Designing a minibinder against the TubC N-terminal docking domain-containing protein

The target was the TubC N-terminal docking domain-containing protein from Pseudomonadota.

Target sequence: MKKMGFSITTAEGHFLTRCELKQEGQGIYLDTSFEKNVVKSVTVPKLKQLAEIKQKLEAAHPEVKLWAVELFKDQGKAFCRSATSDAPPWFKTQHERNGRLYSVQ

Starting binder sequence: NKKKKKLRKIIVTYPRRDKDDKGGKIRYVSPVYLLTEKQYKIFKKKFKEYKGLDEIEFDSEDEEAFEKMKNFIKDNFKEDFKDELKKIFQ

The predicted pose of the binder on its target:
Amino acid sequence: MKKMGFSITTAEGHFLTRCELKQEGQGIYLDTSFEKNVVKSVTVPKLKQLAEIKQKLEAAHPEVKLWAVELFKDQGKAFCRSATSDAPPWFKTQHERNGRLYSVQ
Amino acid sequence: NKKKKKLRKIIVTYPRRDKDDKGGKIRYVSPVYLLTEKQYKIFKKKFKEYKGLDEIEFDSEDEEAFEKMKNFIKDNFKEDFKDELKKIFQ
């Protein structure tokens, strides 16, 4: 099992795939996208780095609840576990592996 | 004040959903502006009908209102706080 890093997911099981700072005039946009395809997810090696990104996303998009997760790969299949005190709600519909690892589709 | 130039952060949320949740992609574009205290007071008076002090949310069907707000800032606030804005999103 190989660690892929930390990522951000939503209640619907989408993963952060784009978080780009763009500028138009005097405004800066935090252009953010989420997709179900975990292979496209943005990952970072340290939880502290992810926490900073998560805080900025929550400030920019207060209507969206976000969870931090740690991603793993095993023989082409993706798994994750929560990196926050609460788990993403979509975990309850996924196969749990030893040690609170959940399958990602 | 050169030691106390306080900038107010305004987040304007304009959510767009491109797909349903079953396999779709969800994209958010929320411009962030930095305004001086004077500019902030002018801005909040102009757009007082939107709730919140530092966060303004437009309905996805309010594209015209969103564009009017962007144009108002562009036309009436000439200062560029680009470097300060970049620090927020390192």

All structures and binding outcomes described here were predicted by computer, and none was measured.

Trial 1. Binding after the binder mutation K25->N was predicted to be weaker than for the starting design, which served as the first template. A long, positively charged loop side chain became a short neutral amide. Neither design settled into a reliable position on the target, so no contacts could explain the loss.

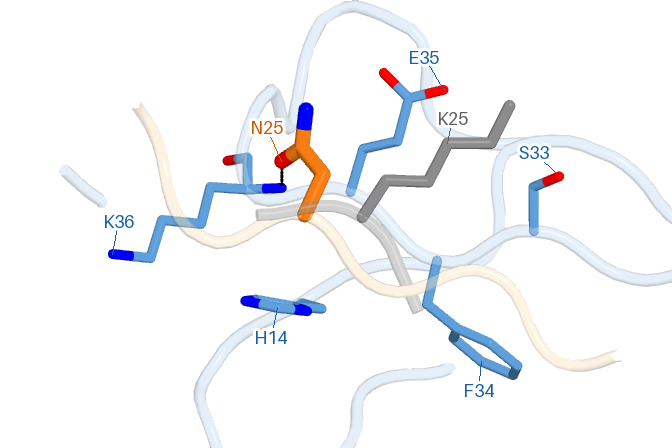
K25->N near target H14, S33, E35 and K36, with the old side chain gray, the new one orange and target residues blue. In every panel, a dashed line is a polar contact in that particular model; only those that persist from model to model count as bonds in the text.

Trial 2. The F77->W mutant showed diminished target binding in the model. The mutation enlarged an aromatic side chain in a binder loop and added a hydrogen-bond donor. Docking was uncertain with either ring, leaving the cause unknown, and F77 stayed.

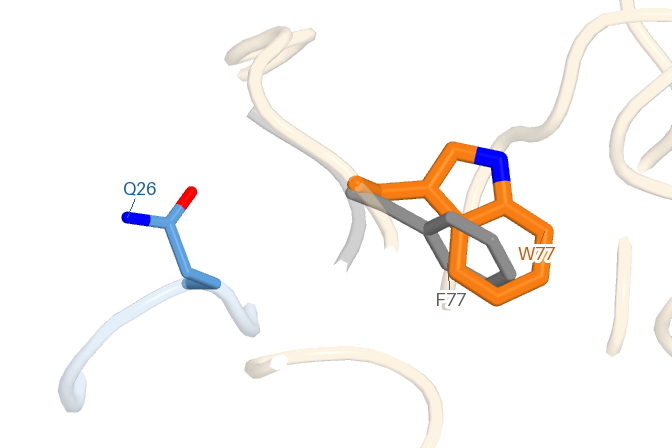
F77->W, shown with target Q26.

Trial 3. What I26->F, R27->N and Q90->W produced together was weaker predicted binding. The binder's second strand gained an aromatic ring and lost a positive charge, while its last residue became a bulky tryptophan. With no dependable placement before or after, the loss could not be traced to any one mutation, and all three were dropped.

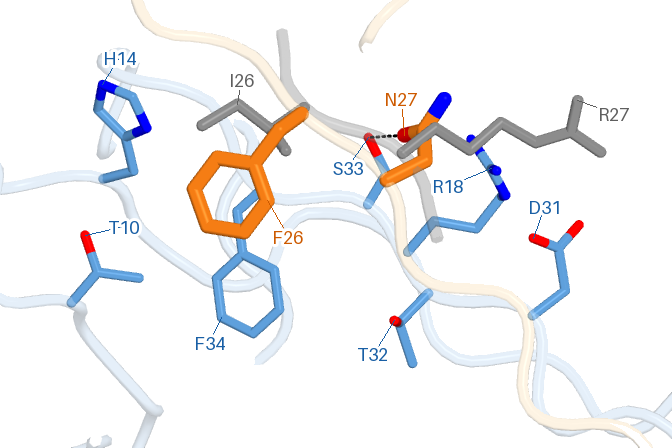
I26->F and R27->N, with target H14, R18 and D31 through F34.

Trial 4. As a result of S30->M, predicted affinity decreased. A small hydroxyl on the binder's second strand gave way to a long, flexible, nonpolar side chain. The complex remained too poorly defined to show why this hurt, and the template kept its serine.

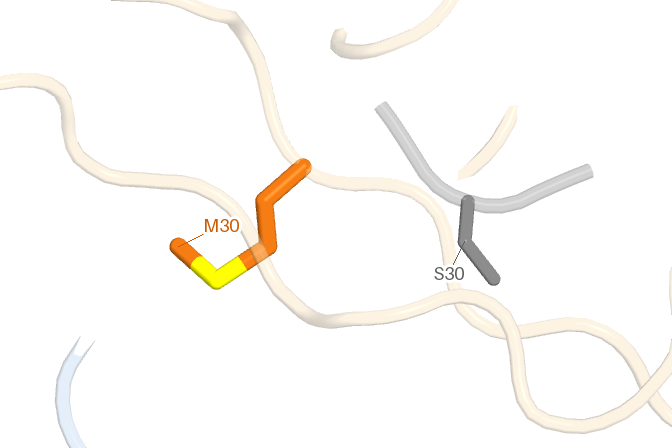
S30->M, with the old binder superimposed on the new pose and no target residue near enough to draw.

Trial 5. Incorporating E55->D reduced the computed affinity. The mutation kept the negative charge on the binder's third strand and shortened the side chain by one methylene. Again there was no trustworthy interface to interpret, and the template was unchanged.

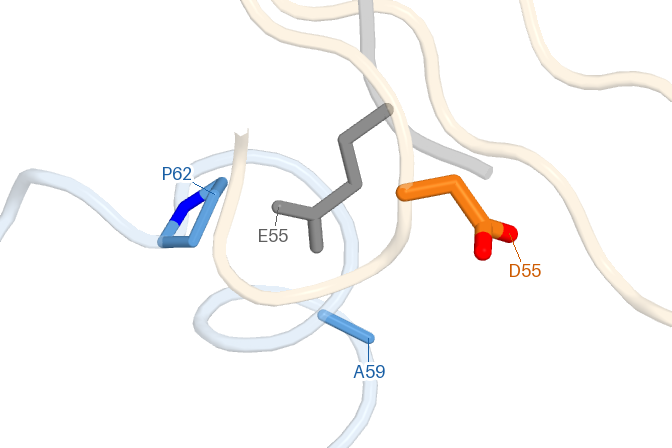
E55->D, shown with target A59 and P62.

Trial 6. Binding after E79->S was modelled as weaker. Exchanging a carboxylate for a small hydroxyl in this binder loop left the docking as unresolved as before, so the result had no clear structural explanation. The glutamate was retained.

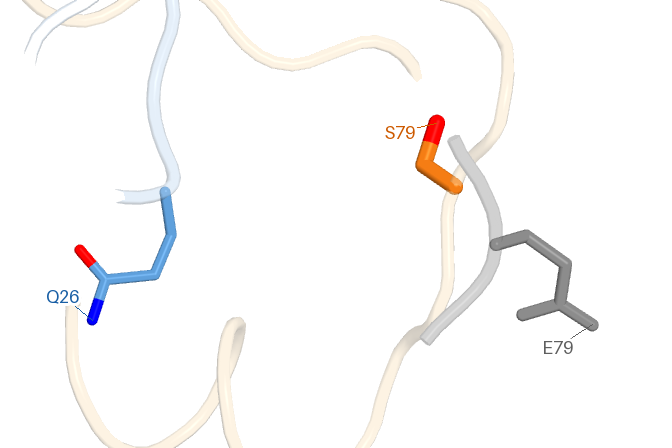
E79->S, shown with target Q26.

Trial 7. The Y28->L mutant showed enhanced predicted binding and became the template. For the first time the binder took up a well-defined position. Its L28, on the second strand, formed main-chain hydrogen bonds with target T32 and rested its side chain against target F34, H61 and V64. Leucine is smaller than tyrosine and has no hydroxyl, so it may have fitted this largely nonpolar patch more easily and helped the two strands pair. The tyrosine design offered no reliable contacts for comparison.

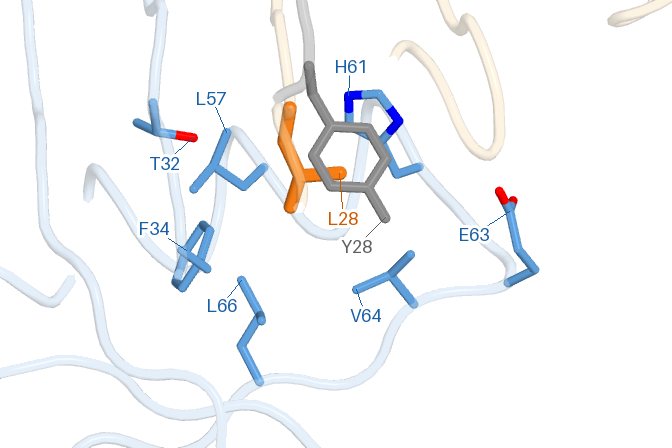
Y28->L among target T32, F34, L57, H61 and V64.

Trial 8. What K25->E, S30->I and L85->I produced was weaker modelled binding, and the set was discarded. Binder K25 had formed a salt bridge with target E35; the glutamate gained a hydrogen bond to target S33 but put two negative charges side by side. Binder I30 kept the backbone pairing with target L30 and added nonpolar contact with target L30, K56, L57 and A60. On the binder's third helix, L85 had covered target Q23, Q26, G27 and I28, whereas I85 reached only I28. The repulsion, the reduced helix contact or both could have outweighed the gains.

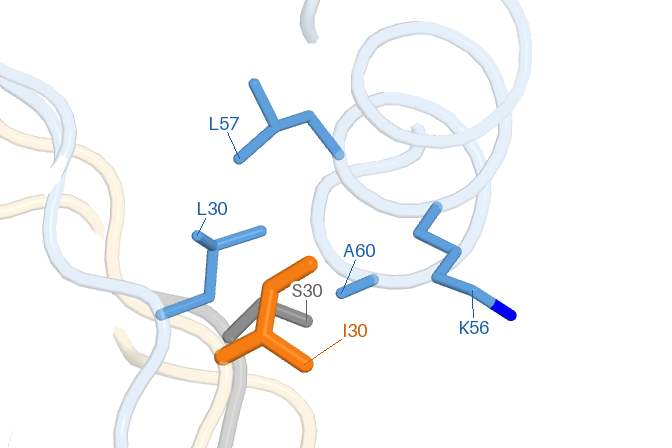
S30->I, shown with target L30, K56, L57 and A60.

Trial 9. With G24->K, predicted affinity held at about the template's level, and the mutation was not carried forward. The binder's loop glycine had only grazed target H14, F34, E35 and K36. The lysine made a main-chain hydrogen bond with target K36, but the neighbouring salt bridge from binder K25 to target E35 disappeared. One polar interaction seemed to have been traded for another of similar worth.

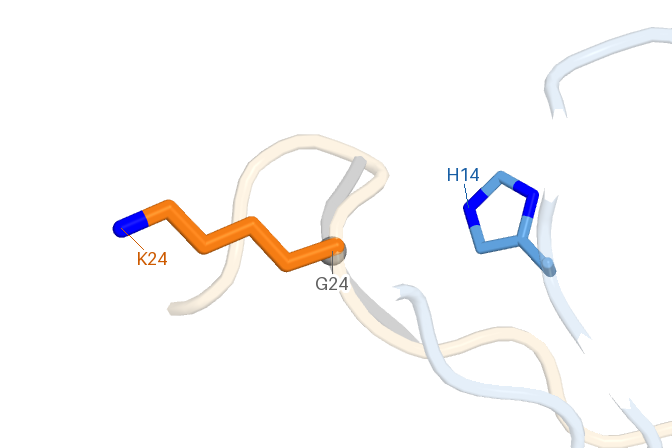
G24->K, shown with target H14.

Trial 10. Incorporating L34->T, F81->I and L85->A sharply reduced predicted affinity, and the binder lost its defined position altogether. In the template all three residues converged on target Q26: binder L34 through backbone hydrogen bonds, F81 by lying against it, and L85 as part of a wider contact with target Q23, G27 and I28. Shrinking all three side chains probably undermined this end of the interface, though their shares could not be separated. None was kept.

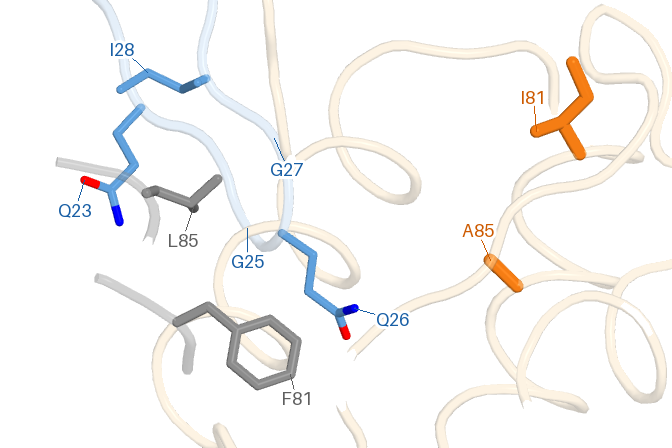
L85->A and F81->I, with the variant superimposed on the earlier design's pose beside target Q23 and G25 through I28.

Trial 11. Binding after S30->I alone was predicted to be much stronger, and this design became the template. Serine had contributed only a main-chain hydrogen bond to target L30. Isoleucine preserved that bond and fitted against both L30 on the target's strand and K56, L57 and A60 on its helix. Binder L28 also gained contact with target L57, and binder I88 with target I28. A beta-branched hydrophobic residue suits a strand, and here it appeared to fill space that serine had left empty. The loss in trial 8 therefore pointed to one or both of the accompanying mutations.

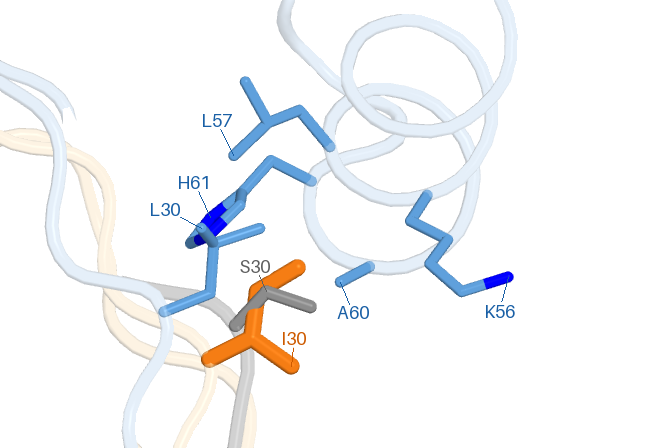
S30->I among target L30, K56, L57, A60 and H61.

Trial 12. The V32->I mutant had diminished computed binding, so valine stayed. Both residues paired through the backbone with target I28. The extra methyl group brought the side chain into contact with target K56, but binder I88 lost its hold on target I28. The larger residue may have nudged the binder's third helix away, costing more than the new contact was worth.

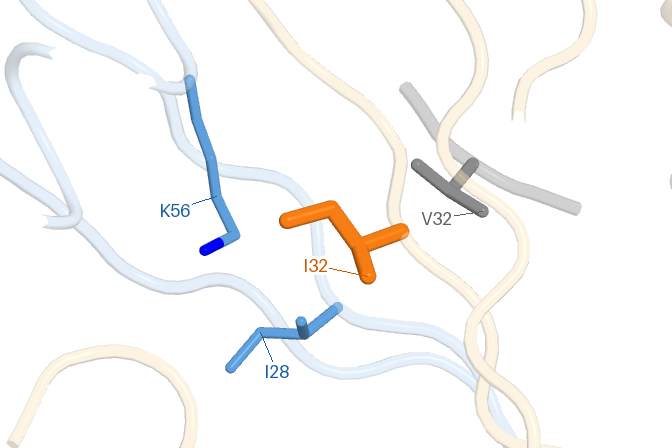
V32->I, shown with target I28 and K56.

Trial 13. What Q90->N produced was essentially unaltered binding in the prediction. The binder's last residue only brushed target E52, whether it was glutamine or the shorter asparagine. Such a peripheral amide presumably contributed little either way, and the template kept Q90.

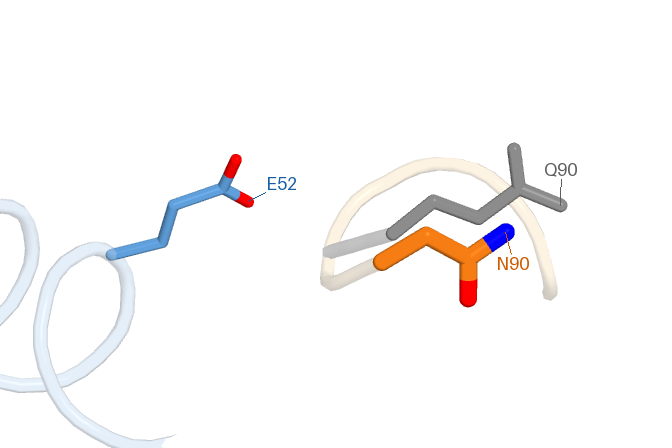
Q90->N, shown with target E52.

Trial 14. As a result of L34->A, predicted affinity decreased steeply, and the mutation was rejected. Binder L34 had made backbone hydrogen bonds with target Q26, while alanine held no lasting contact. The damage spread: binder P31 lost its contact with target Y29, binder Y33 its hydrogen bond to the same tyrosine, and binder L85 its contact with target Q26. Since alanine has the same backbone groups, the leucine side chain probably held this end of the strand in position. That would also fit trial 10, which included threonine here.

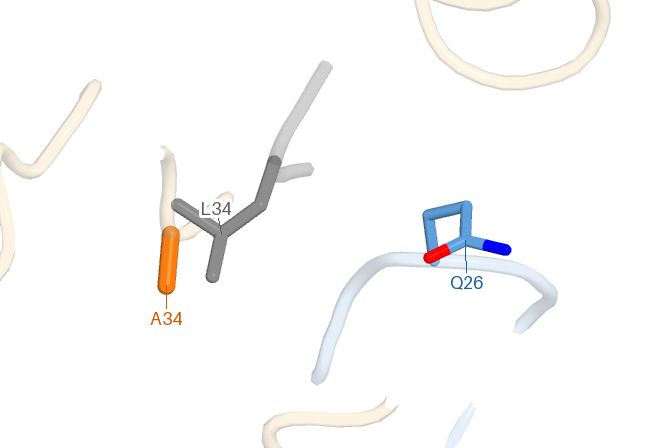
L34->A, shown with target Q26.

Trial 15. Incorporating L85->I greatly reduced the modelled affinity, so the template kept leucine. In this template binder L85 lay across target Q26, G27 and I28. Isoleucine kept target I28 but exchanged the other two for L21 and Q23. Meanwhile target I28 gained contact with binder L34 and lost it with binder I88. The two side chains are equal in size, so shape was the likely issue: isoleucine branches closer to the backbone, is less comfortable in a helix, and here as in trial 8 missed target Q26 and G27.

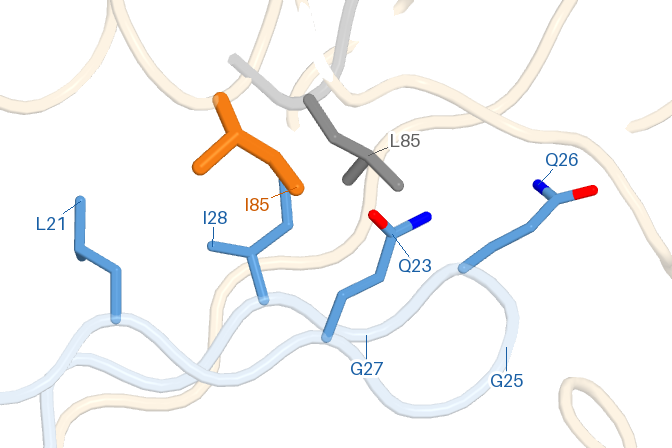
L85->I among target L21, Q23, Q26, G27 and I28.

Trial 16. Binding after G23->N, P31->A and D80->N was predicted to be far stronger, and all three entered the template. Binder N23 rested against target K36, which glycine had only skimmed. Binder A31 touched target Y29 just as proline had, and binder position 80 made no persistent contact in either form. Elsewhere, binder K70 gained a salt bridge with target E24 and contact with target Y29, and binder P15 met target H61, although binder L28 slipped off target L57. Removing a proline may have regularized the strand, and replacing a glycine may have steadied the loop, but no mutation was tested alone and none could be given the credit.

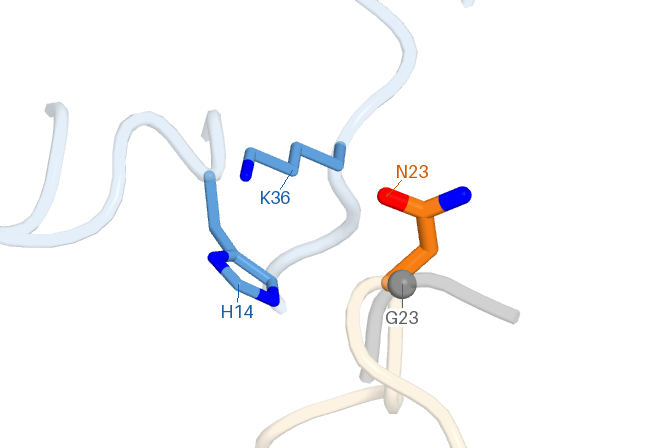
G23->N, shown with target H14 and K36.

Trial 17. The mutant carrying I30->H, F81->I and L85->A showed diminished predicted binding and was set aside. Histidine preserved the main-chain bond to target L30, but its side chain met only target A60, giving up L30, K56 and L57. Binder I81 still touched target Q26, while binder A85 kept target I28 and lost Q23, Q26 and G27. A backbone hydrogen bond between binder K82 and target Q23 also went. Poorer packing at binder positions 30 and 85 was a plausible cause, in line with trials 11 and 15.

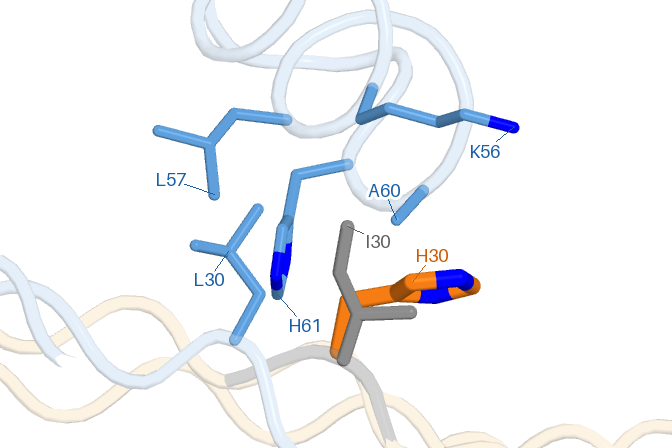
I30->H among target L30, K56, L57, A60 and H61.

Trial 18. What T13->E, N23->D and L28->Y produced was weaker computed binding, and the template stood. Binder E13 touched target A60 as threonine had, while D23 made only glancing contact with target K36 despite their opposite charges. The restored binder Y28 kept leucine's partners, target T32, F34, H61 and V64. However, binder V29 lost its backbone hydrogen bond to target H61, and binder K25 came close to the similarly charged target R18. The bulkier ring may have shifted the strand, which would agree with trial 7, but either new carboxylate could also have contributed.

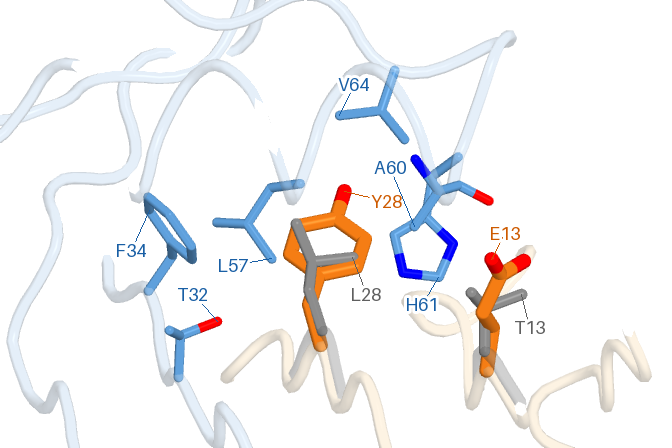
L28->Y and T13->E, with target T32, F34, A60, H61 and V64.

The best design overall came from trial 16 and carried G23->N, Y28->L, S30->I, P31->A and D80->N. It was predicted to bind far better than the starting design, through a well-defined interface.

Final binder sequence: NKKKKKLRKIIVTYPRRDKDDKNGKIRLVIAVYLLTEKQYKIFKKKFKEYKGLDEIEFDSEDEEAFEKMKNFIKDNFKENFKDELKKIFQ

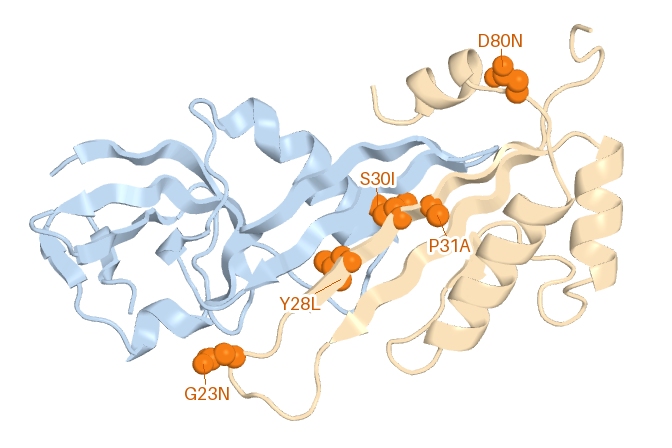
The whole final complex, with the target pale blue, the binder pale orange and the side chains that differ from the start as orange spheres.

The predictions favored a binder that laid a strand alongside the target's own, with binder positions 26, 28, 30, 32 and 34 pairing through the backbone with target F34, T32, L30, I28 and Q26, respectively. Aliphatic side chains of the proper size did best along it. Leucine suited binder position 28, facing target F34, H61 and V64, and isoleucine suited position 30, between target L30 and the helix bearing K56, L57 and A60. Valine was preferred to isoleucine at binder position 32, and leucine to alanine at 34. Hydrophobicity alone was no guarantee, since methionine at 30 fared worse than serine, albeit before the binder had a settled position.

The predictions also favored close cover of the target's turn around Q26, supplied by binder F81 and L85, with binder I88 and F89 against target I28. Around the edges, the best design matched charges, pairing binder R17, K25, R27 and K70 with target E12, E35, D31 and E24, respectively. Binder N23, A31 and N80 were supported only as a group, and the mutations tried at positions 24 and 90 alone made little difference.

The clearest things to avoid, as modelled, were trimming binder L34 to alanine and exchanging L85 for isoleucine. Tyrosine at binder position 28 and serine at 30 also fell short of their aliphatic replacements. Histidine at 30, alanine at 85 and an acid at 25 facing target E35 looked unfavorable too, although each was seen only alongside other mutations.